Researcher: One acidic side chain catches my eye on this target, an aspartate near the end of its last helix, with greasy leucines and an isoleucine around it. The target is the DUF1327 domain-containing protein from Escherichia, and the binder is a nanobody. What does the nanobody do there at the start?

Target sequence: MKKYDMTVKSLNLENENVGAVLVVCSSQTPSIPLFTIRIDIERQEDVNLSFYELLALKKAATLIQQIADDLAVTA
Starting nanobody: QVQLVESGGGSAQPGGSLRLSCAVSGSPYKVYRMGWFRQAPGKQRELVARIIRRGGATNYADSVKGRFTISRDNGWNTVYLQSNSLKPEDSAVYYCNVLLIDSPSSDIEDYWGQGTQVTVSS

In silico complex, binder last:
């Protein structure tokens, strides 16, 4: 059973990039955001919004893992 | 409006040096991490160097260790890459990457520069 949800809140299409905002919530209190993540995604030809949503989720998860790894080393 | 302005790219001879700069402005958040990535034609973007504000830890790609040095100003508004003993395989577009985290909200923002070309003649 998952305890947290991460969802794409918005995709802002710009000339060269897509700005994605993701929200992390507890599954038990989904209306109360814990934090947000904003990332840049390279704009690509011939892809739909579902592609960007999936890529945003993968990139955000990777970023969170990198931060956690950084803290474990310096702690 | 966060803005990243990269400079310092260009052409060099083998064994030469270049200093890349990336100035970060327009952010109310604190810089957590700054870094440089590069991408050569037909290759995936790869980490070159990064520096973490907490503790000042640095990480380098094996291919640049001992030749490249990442640094920043005291205010963490500009990150530098001193690239010495340049080789033709260092030719690529170099991208600045900045990770910002807002304390106390813990909101996370990750930004990329538009890239600057480095060309080392063979």
């Amino acid at each position: 059973m998952k305890k947290y949800d991460m969802t794409v809140k918005s995709l802002n299409l710009e000339n060269e990039n897509v700005g994605a905002v993701l929200v992390v919530c507890s599954s038990q209190t989904p209306s109360i955001p814990l934090f947000t993540i904003r990332i840049d995604i390279e704009r690509q030809e011939d892809v739909n919004l579902s592609f960007y949503e999936l890529l945003a989720l993968k990139k955000a998860a990777t970023l969170i893992q990198q931060i956690a790894d950084d803290l474990a080393v310096t702690a | 409006q966060v803005q990243l302005v990269e400079s310092g790219g260009g052409s060099a001879q083998p064994g030469g040096s270049l200093r890349l700069s990336c100035a970060v402005s327009g952010s109310p958040y604190k810089v957590y991490r700054m870094g440089w990535f590069r991408q050569a034609p037909g290759k995936q973007r790869e980490l070159v160097a990064r520096i973490i504000r907490r503790g000042g830890a640095t990480n380098y790609a094996d291919s640049v260790k001992g030749r490249f040095t990442i640094s920043r100003d005291n205010g963490w508004n500009t990150v530098y890459l001193q690239s010495n003993s340049l080789k033709p395989e260092d030719s690529a577009v170099y991208y600045c990457n900045v990770l910002l985290i807002d304390s106390p909200s813990s909101d996370i923002e990750d930004y990329w520069g538009q890239g600057t070309q480095v060309t080392v003649s063979s």

Modeller: That aspartate is the target's D70. In the starting model, the binder's R33 in CDR1 forms a salt bridge with it, and I52 in CDR2 rests against it. Y32 and L99 cover the target's I67. CDR3 then runs along a target strand, where I108 and D110 form backbone hydrogen bonds with T36, R38 and D40. Numbering simply counts along each chain. Nothing here has been tested at the bench: structures and outcomes alike are a prediction model's output.

Researcher: Take R50->H/R54->Y/S105->R/I108->V, two changes in CDR2 and two in CDR3. What happens?

Modeller: This mutant is expected to reduce affinity sharply, so the starting design remains the incumbent. The model finds no placement it trusts, leaving no new contacts to compare. Before the change, R50, R54 and S105 only graze the target, while I108 sits against F35, I37 and I67. Valine is smaller than isoleucine and may cover that nonpolar patch less fully, though four changes came together.

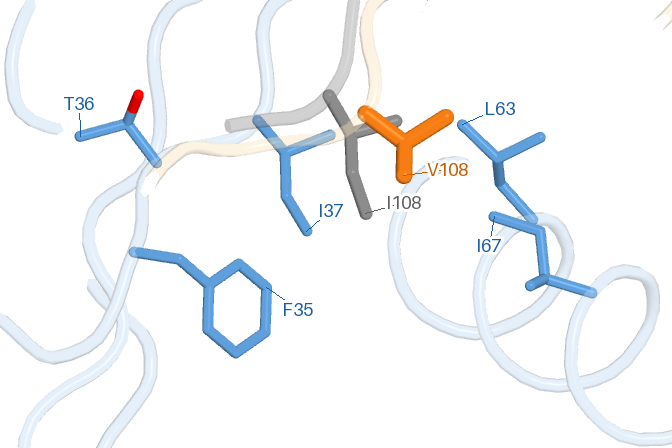
I108->V near the target's F35, T36, I37, L63 and I67, laid onto the earlier pose; old side chain gray, new one orange, target residues blue. Here and below, any dashes link polar atoms that lie close in one sampled model; a bond that most other predictions lack is treated as absent in the text.

Researcher: Now four changes within CDR3: L99->V/S106->P/D107->V/D110->E.

Modeller: The modelled interface improves, and this mutant becomes the incumbent. P106 now lies against the target's F35 and adds a backbone hydrogen bond with T36, where S106 made only light contact. A nonpolar ring beside F35 is a plausible gain. There are costs: V107 loses D107's hydrogen bonds to T36, and V99 touches L63 and I67 more lightly than L99 did. E110 keeps the backbone bonds to R38 and D40. Elsewhere, Y32 gains a hydrogen bond to D70. The four effects can't be separated.

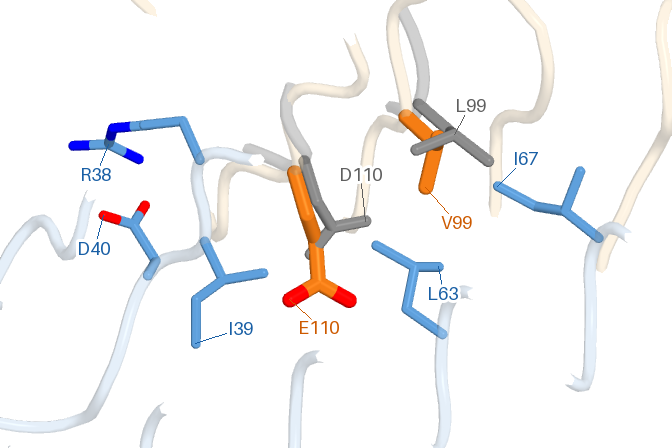
D110->E and L99->V, with the target's R38, I39, D40, L63 and I67.

Researcher: Next, Y32->F/R33->Y/I52->L/Y111->F, spread over all three loops. Two of these only remove a hydroxyl.

Modeller: It underperforms the incumbent in silico by a wide margin, and the incumbent stays. No reliable placement emerges. In the incumbent, Y32 hydrogen-bonds to the target's D70, R33 to Q66, I52 touches D70 and Y111 covers R38. Phenylalanine at 32 can't form a side-chain hydrogen bond with D70, which may contribute, but the bundle hides each change's share.

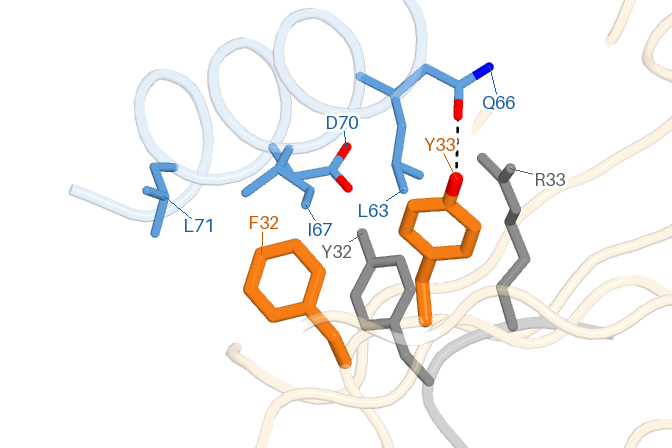
Y32->F and R33->Y, with the target's L63, Q66, I67, D70 and L71.

Researcher: What about I52->F/P106->I/E109->I/Y111->F, which puts more greasy surface into CDR2 and CDR3?

Modeller: Affinity is expected to be strongly reduced, and the incumbent holds. Again the model can't settle on a pose. The incumbent has P106 on the target's F35, and both E109 and Y111 against R38. Isoleucine at 109 removes a negative charge next to the positive R38, a possible reason, though not one this mutant isolates.

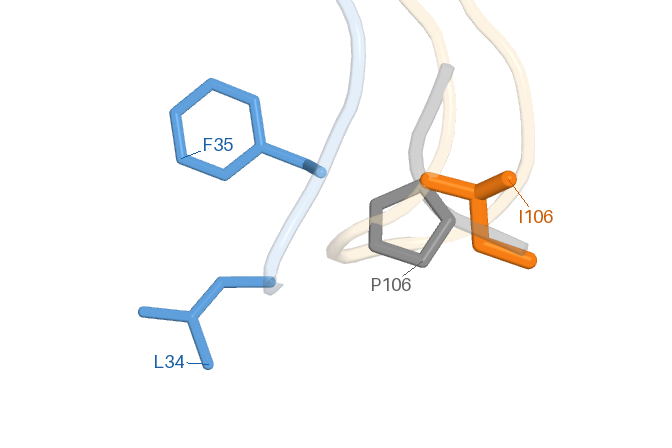
P106->I, with the target's L34 and F35.

Researcher: A smaller set: R33->H/I52->H, one histidine in CDR1 and one in CDR2, both near D70.

Modeller: The modelled interface deteriorates badly, so the incumbent is unchanged. R33's hydrogen bond to the target's Q66 and I52's contact with D70 have no dependable counterparts, because the docking is unresolved. The contacts don't show which histidine matters more, or why the loss is so large.

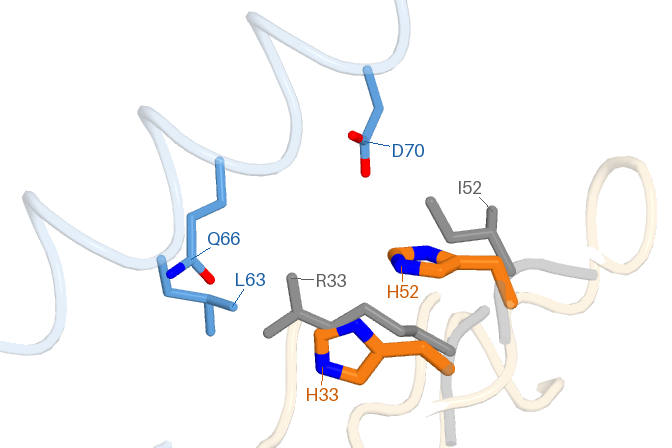
R33->H and I52->H, with the target's L63, Q66 and D70.

Researcher: Histidine one position earlier, then, plus an arginine in CDR2: Y32->H/A57->R.

Modeller: This mutant outperforms the incumbent in silico and replaces it. H32 keeps the hydrogen bond to the target's D70 and reaches L71, giving up Y32's contact with I67. A57 touches nothing, whereas the R57 side chain hydrogen-bonds to the backbone of D70 and lies against V73. Arginine's length probably lets it reach what alanine can't. V99 also sits more firmly on L63 and I67. Which change contributes more remains open.

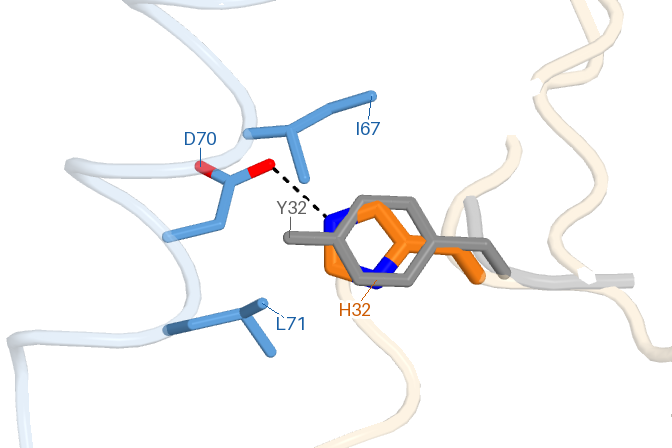
Y32->H, with the target's I67, D70 and L71.

Researcher: Suppose tyrosine returns at 32 while CDR3 loses an acid: H32->Y/E109->V.

Modeller: It is expected to reduce affinity greatly, and the incumbent stays. Y32 still hydrogen-bonds to the target's D70 and regains I67, but loses L71. V109 still touches R38, only without the negative charge that could favour that arginine. Elsewhere, the binder's R33 loses its salt bridge with D70, and V99 its hold on I67. The two changes remain entangled.

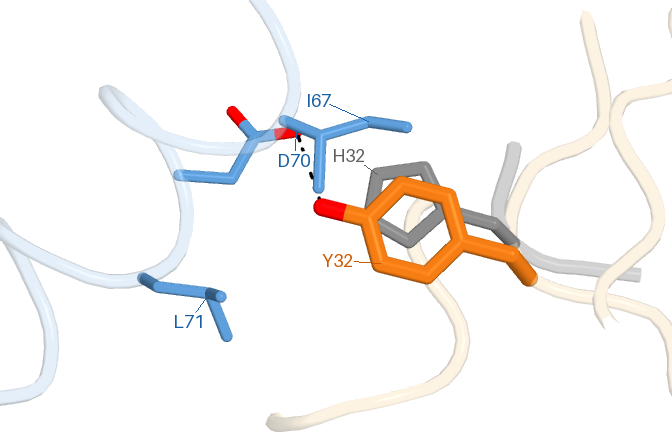
H32->Y, with the target's I67, D70 and L71.

Researcher: Next is R54->S/V99->A/E110->Y/Y111->W, one change in CDR2 and three in CDR3.

Modeller: This one falls far short of the incumbent in silico, which is kept. The nanobody docks differently: Y110 now meets the target's V8, K9, S10, L11 and E53 instead of the strand around R38. S54, A99 and W111 touch nothing, so the incumbent's contacts from R54 to L71, V99 to L63 and I67, and Y111 to R38 all vanish. With the whole pose shifted, the contacts can't say which change is responsible.

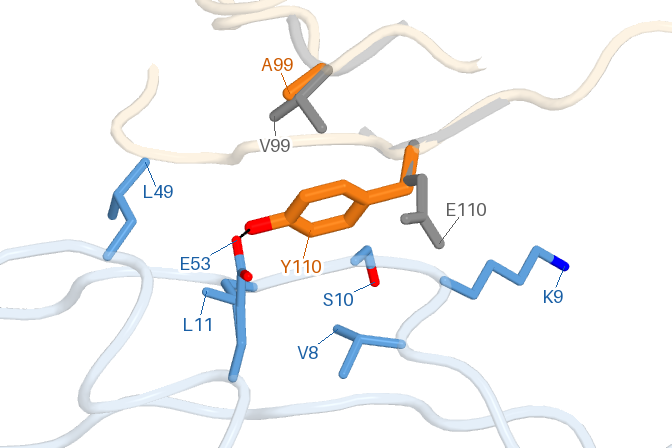
E110->Y and V99->A, with the old binder laid onto the new pose and the target's V8, K9, S10, L11, L49 and E53.

Researcher: Staying in CDR3: S105->Y/P106->E/V107->I/Y111->G.

Modeller: The modelled interface deteriorates severely, and the incumbent survives. No convincing pose appears. What is at stake is P106 on the target's F35, its backbone bond with T36, and Y111 on R38; S105 and V107 make only light contact. Glutamate puts a charge where a nonpolar ring faced F35, a likely mismatch, though Y111->G may weigh in too.

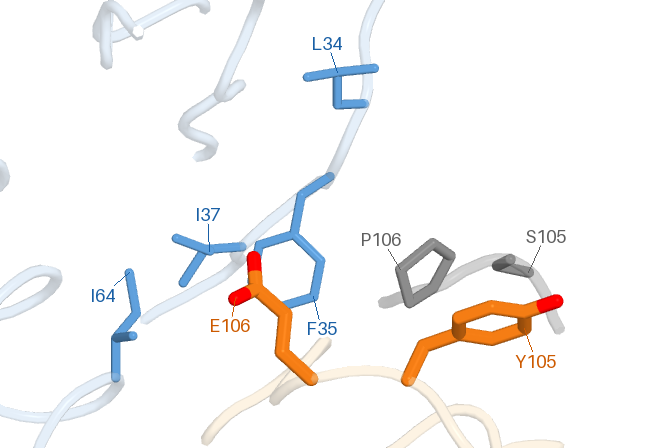
P106->E and S105->Y, laid onto the earlier pose, with the target's L34, F35, I37 and I64.

Researcher: Now R33->S/G56->D/P104->G/S105->R. This removes the CDR1 arginine that bridges to D70, and alters one CDR2 and two CDR3 positions.

Modeller: Affinity is expected to be strongly enhanced, and this mutant becomes the incumbent. R33 had held the target's Q66 and D70; S33 touches neither. Instead the binder's R50 takes over, lying against Q66 and forming a salt bridge with D70. Framework R45 also gains a salt bridge with the target's E42. Removing one positive side chain may leave D70 free for another. D56, G104 and R105 make no steady contact, so their share is unclear.

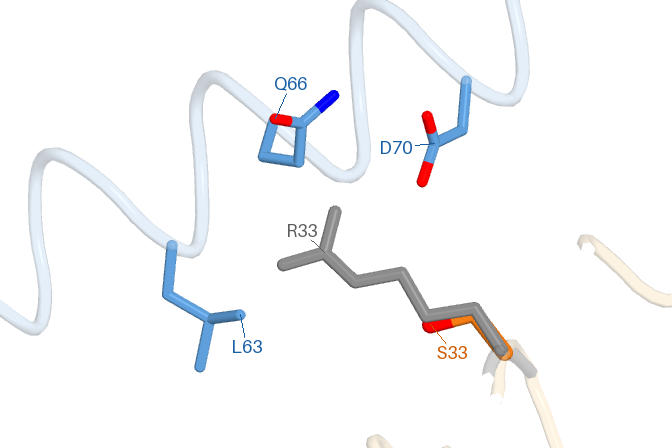
R33->S, with the target's L63, Q66 and D70.

Researcher: And R54->I/V99->L/P106->I/Y111->G, mostly swaps among nonpolar residues?

Modeller: It underperforms heavily in silico, leaving the incumbent in place. I106 keeps the backbone bond with the target's T36 but loses F35. I54 only brushes L71, and G111 no longer covers R38, as expected of a residue with no side chain to offer. L99 still holds L63 and I67. E110 gains a salt bridge with K59 but loses backbone bonds to R38 and D40. No single change can be blamed.

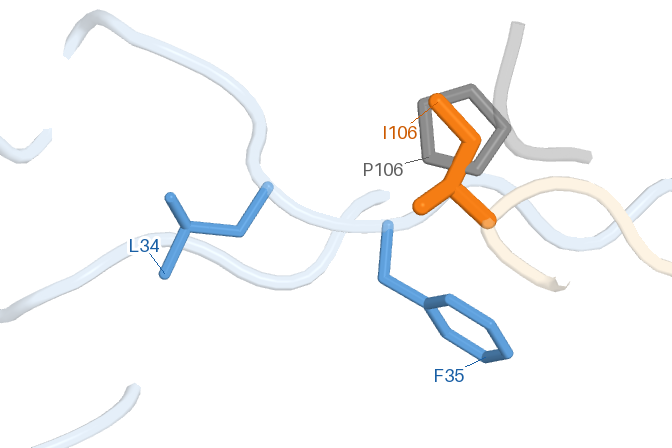
P106->I, with the target's L34 and F35.

Researcher: What if two threonines enter CDR3: P106->F/V107->T/I108->T/Y111->P?

Modeller: A large loss of affinity is expected, and the incumbent stands. The model offers no trustworthy pose. In the incumbent, I108 nestles among the target's F35, L63 and I67, with P106 on F35 and Y111 on R38. Threonine is smaller and more polar than isoleucine, so it probably suits that greasy pocket poorly. The other changes may matter as well.

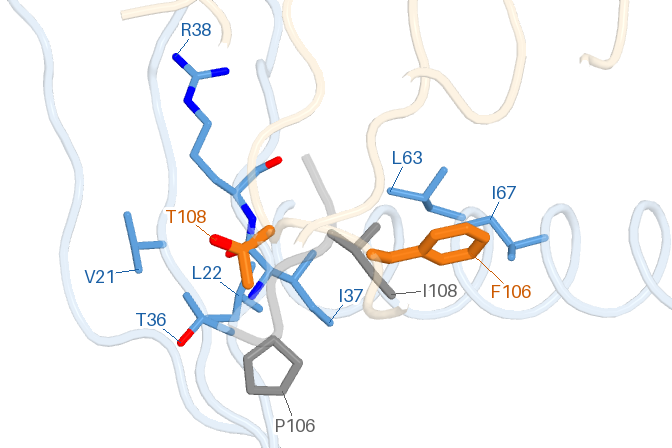
I108->T and P106->F, laid onto the earlier pose, with the target's V21, L22, T36, I37, R38, L63 and I67.

Researcher: Moving to CDR1, P28->V/V31->I.

Modeller: The modelled interface is essentially unchanged, and the incumbent is retained. Neither position touches the target before or after, which fits the flat result.

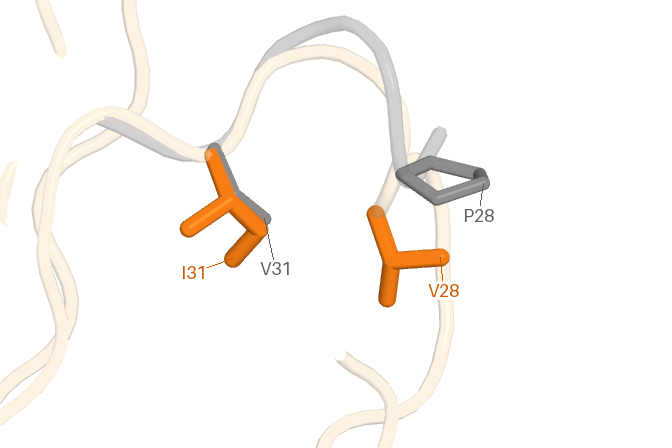
P28->V and V31->I, with no target residue close enough to be drawn.

Researcher: Back in CDR3: V99->L/I101->L/E109->I/Y111->P.

Modeller: The modelled interface deteriorates markedly, so the incumbent remains. L99 keeps the target's I67 but drops L63, while L101 holds I67 as I101 did. I109 still touches R38 without E109's charge, and P111 loses R38 altogether. Further off, the salt bridge from the binder's R45 to E42 disappears. Losing both the acid and the aromatic ring beside R38 could explain much of this, but the changes are not separated.

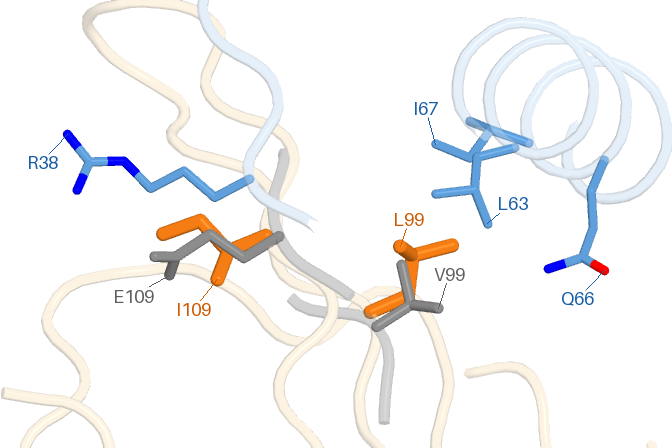
V99->L and E109->I, with the target's R38, L63, Q66 and I67.

Researcher: Y29->D/V31->I puts a negative charge into CDR1. Does that register?

Modeller: Hardly: predicted affinity stays about level, and the incumbent is kept. Both positions are free of target contact in either version, so there is little for the charge to act on directly.

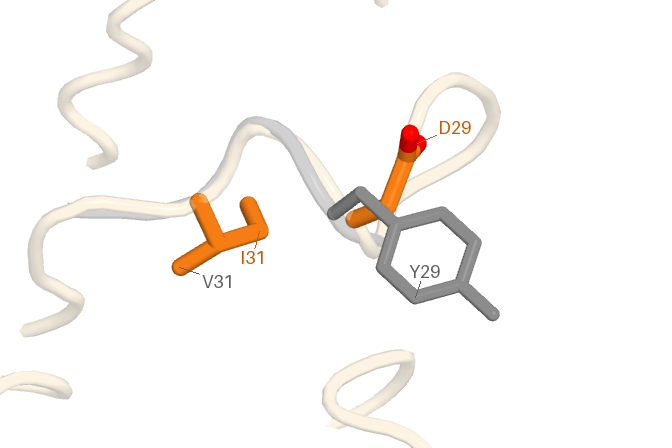
Y29->D and V31->I, with no target residue close enough to be drawn.

Researcher: R50->K/V99->F keeps the positive charge in CDR2 and enlarges a CDR3 side chain.

Modeller: It is expected to reduce affinity by a large amount, and the incumbent stays. K50 preserves the salt bridge with the target's D70 but loses Q66. F99 keeps L63 and loses I67. Nearby, I108 comes away from F35, and E110 loses its backbone bonds with D40. The bulkier phenylalanine may disturb its neighbours, though the lysine could share the blame.

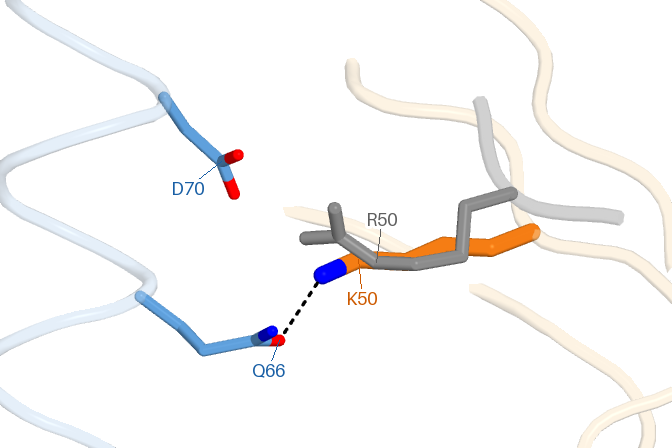
R50->K, with the target's Q66 and D70.

Researcher: Two larger side chains facing the strand, then: P106->L/I108->Y.

Modeller: This mutant lags far behind the incumbent in silico, which holds. The backbone bonds with the target's T36 and R38 persist, but both side chains leave F35. Y108 keeps I67 and gains I37, yet loses L63. V99 and I101 also come off I67. Tyrosine is probably too bulky for isoleucine's place, with P106->L a possible partner in the loss.

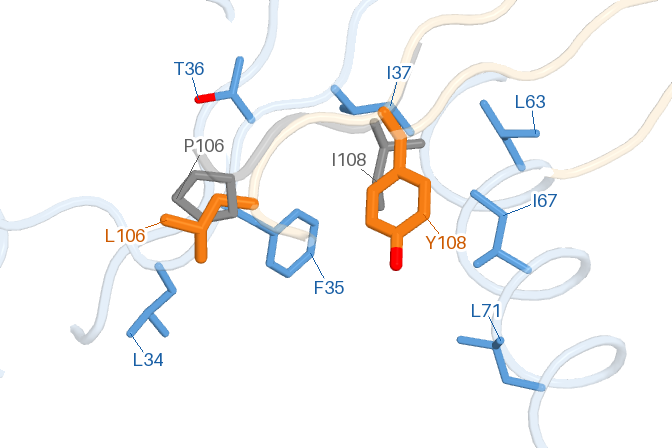
I108->Y and P106->L, with the target's L34, F35, T36, I37, L63, I67 and L71.

Researcher: And Y29->D/S103->P, one change in CDR1 and one in CDR3?

Modeller: No real difference is predicted, and the incumbent stays. Neither residue meets the target before or after the changes.

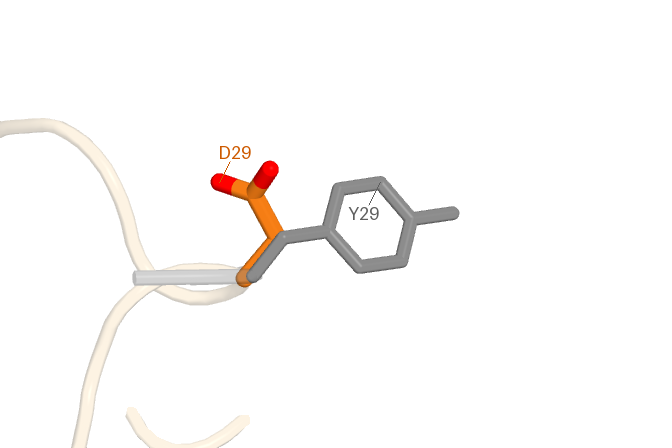
Y29->D, with no target residue close enough to be drawn.

Researcher: Which design does that leave on top, and how does it compare with the start?

Modeller: The mutant that brought in S33, D56, G104 and R105 is the overall best. It also carries H32, R57, V99, P106, V107 and E110 from earlier rounds, and is predicted to be far better than the starting design.

Best design: QVQLVESGGGSAQPGGSLRLSCAVSGSPYKVHSMGWFRQAPGKQRELVARIIRRGDRTNYADSVKGRFTISRDNGWNTVYLQSNSLKPEDSAVYYCNVVLIDSGRPVIEEYWGQGTQVTVSS

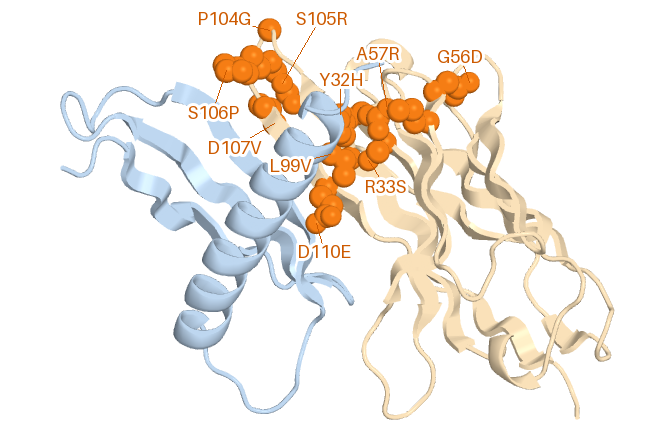
The whole final complex, target pale blue and binder pale orange, with side chains that differ from the start as orange spheres.

Researcher: So what does this target want from a binder?

Modeller: The predictions favour three things. Around the target's D70, they favour positive and hydrogen-bonding side chains: R50 for the salt bridge, R57 for the helix backbone, and H32 for a hydrogen bond. An arginine at 33 is dispensable once R50 takes its role. Lysine at 50 keeps the bridge but appears in a failed pair, so arginine is the safer choice.

Over the target's F35, L63 and I67, they favour compact nonpolar side chains: V99, I101, P106 and I108. Every replacement tried at P106 or I108 sits in a losing mutant, whether larger, smaller, polar or charged, though always alongside other changes.

Along the target's strand, they favour a CDR3 that keeps its backbone pairing with T36, R38 and D40, with E109 and Y111 beside R38. Losing the acid at 109 or the tyrosine at 111 goes with a poor outcome each time, again never in isolation. Pairing alone isn't enough, since P106->L/I108->Y keeps those bonds and still fares badly.

What to avoid, then, is charge against F35, bulk at 99 or 108, and uncovering R38. Positions 28, 29, 31 and 103 look tolerant of the changes tried, so they offer freedom but little predicted gain.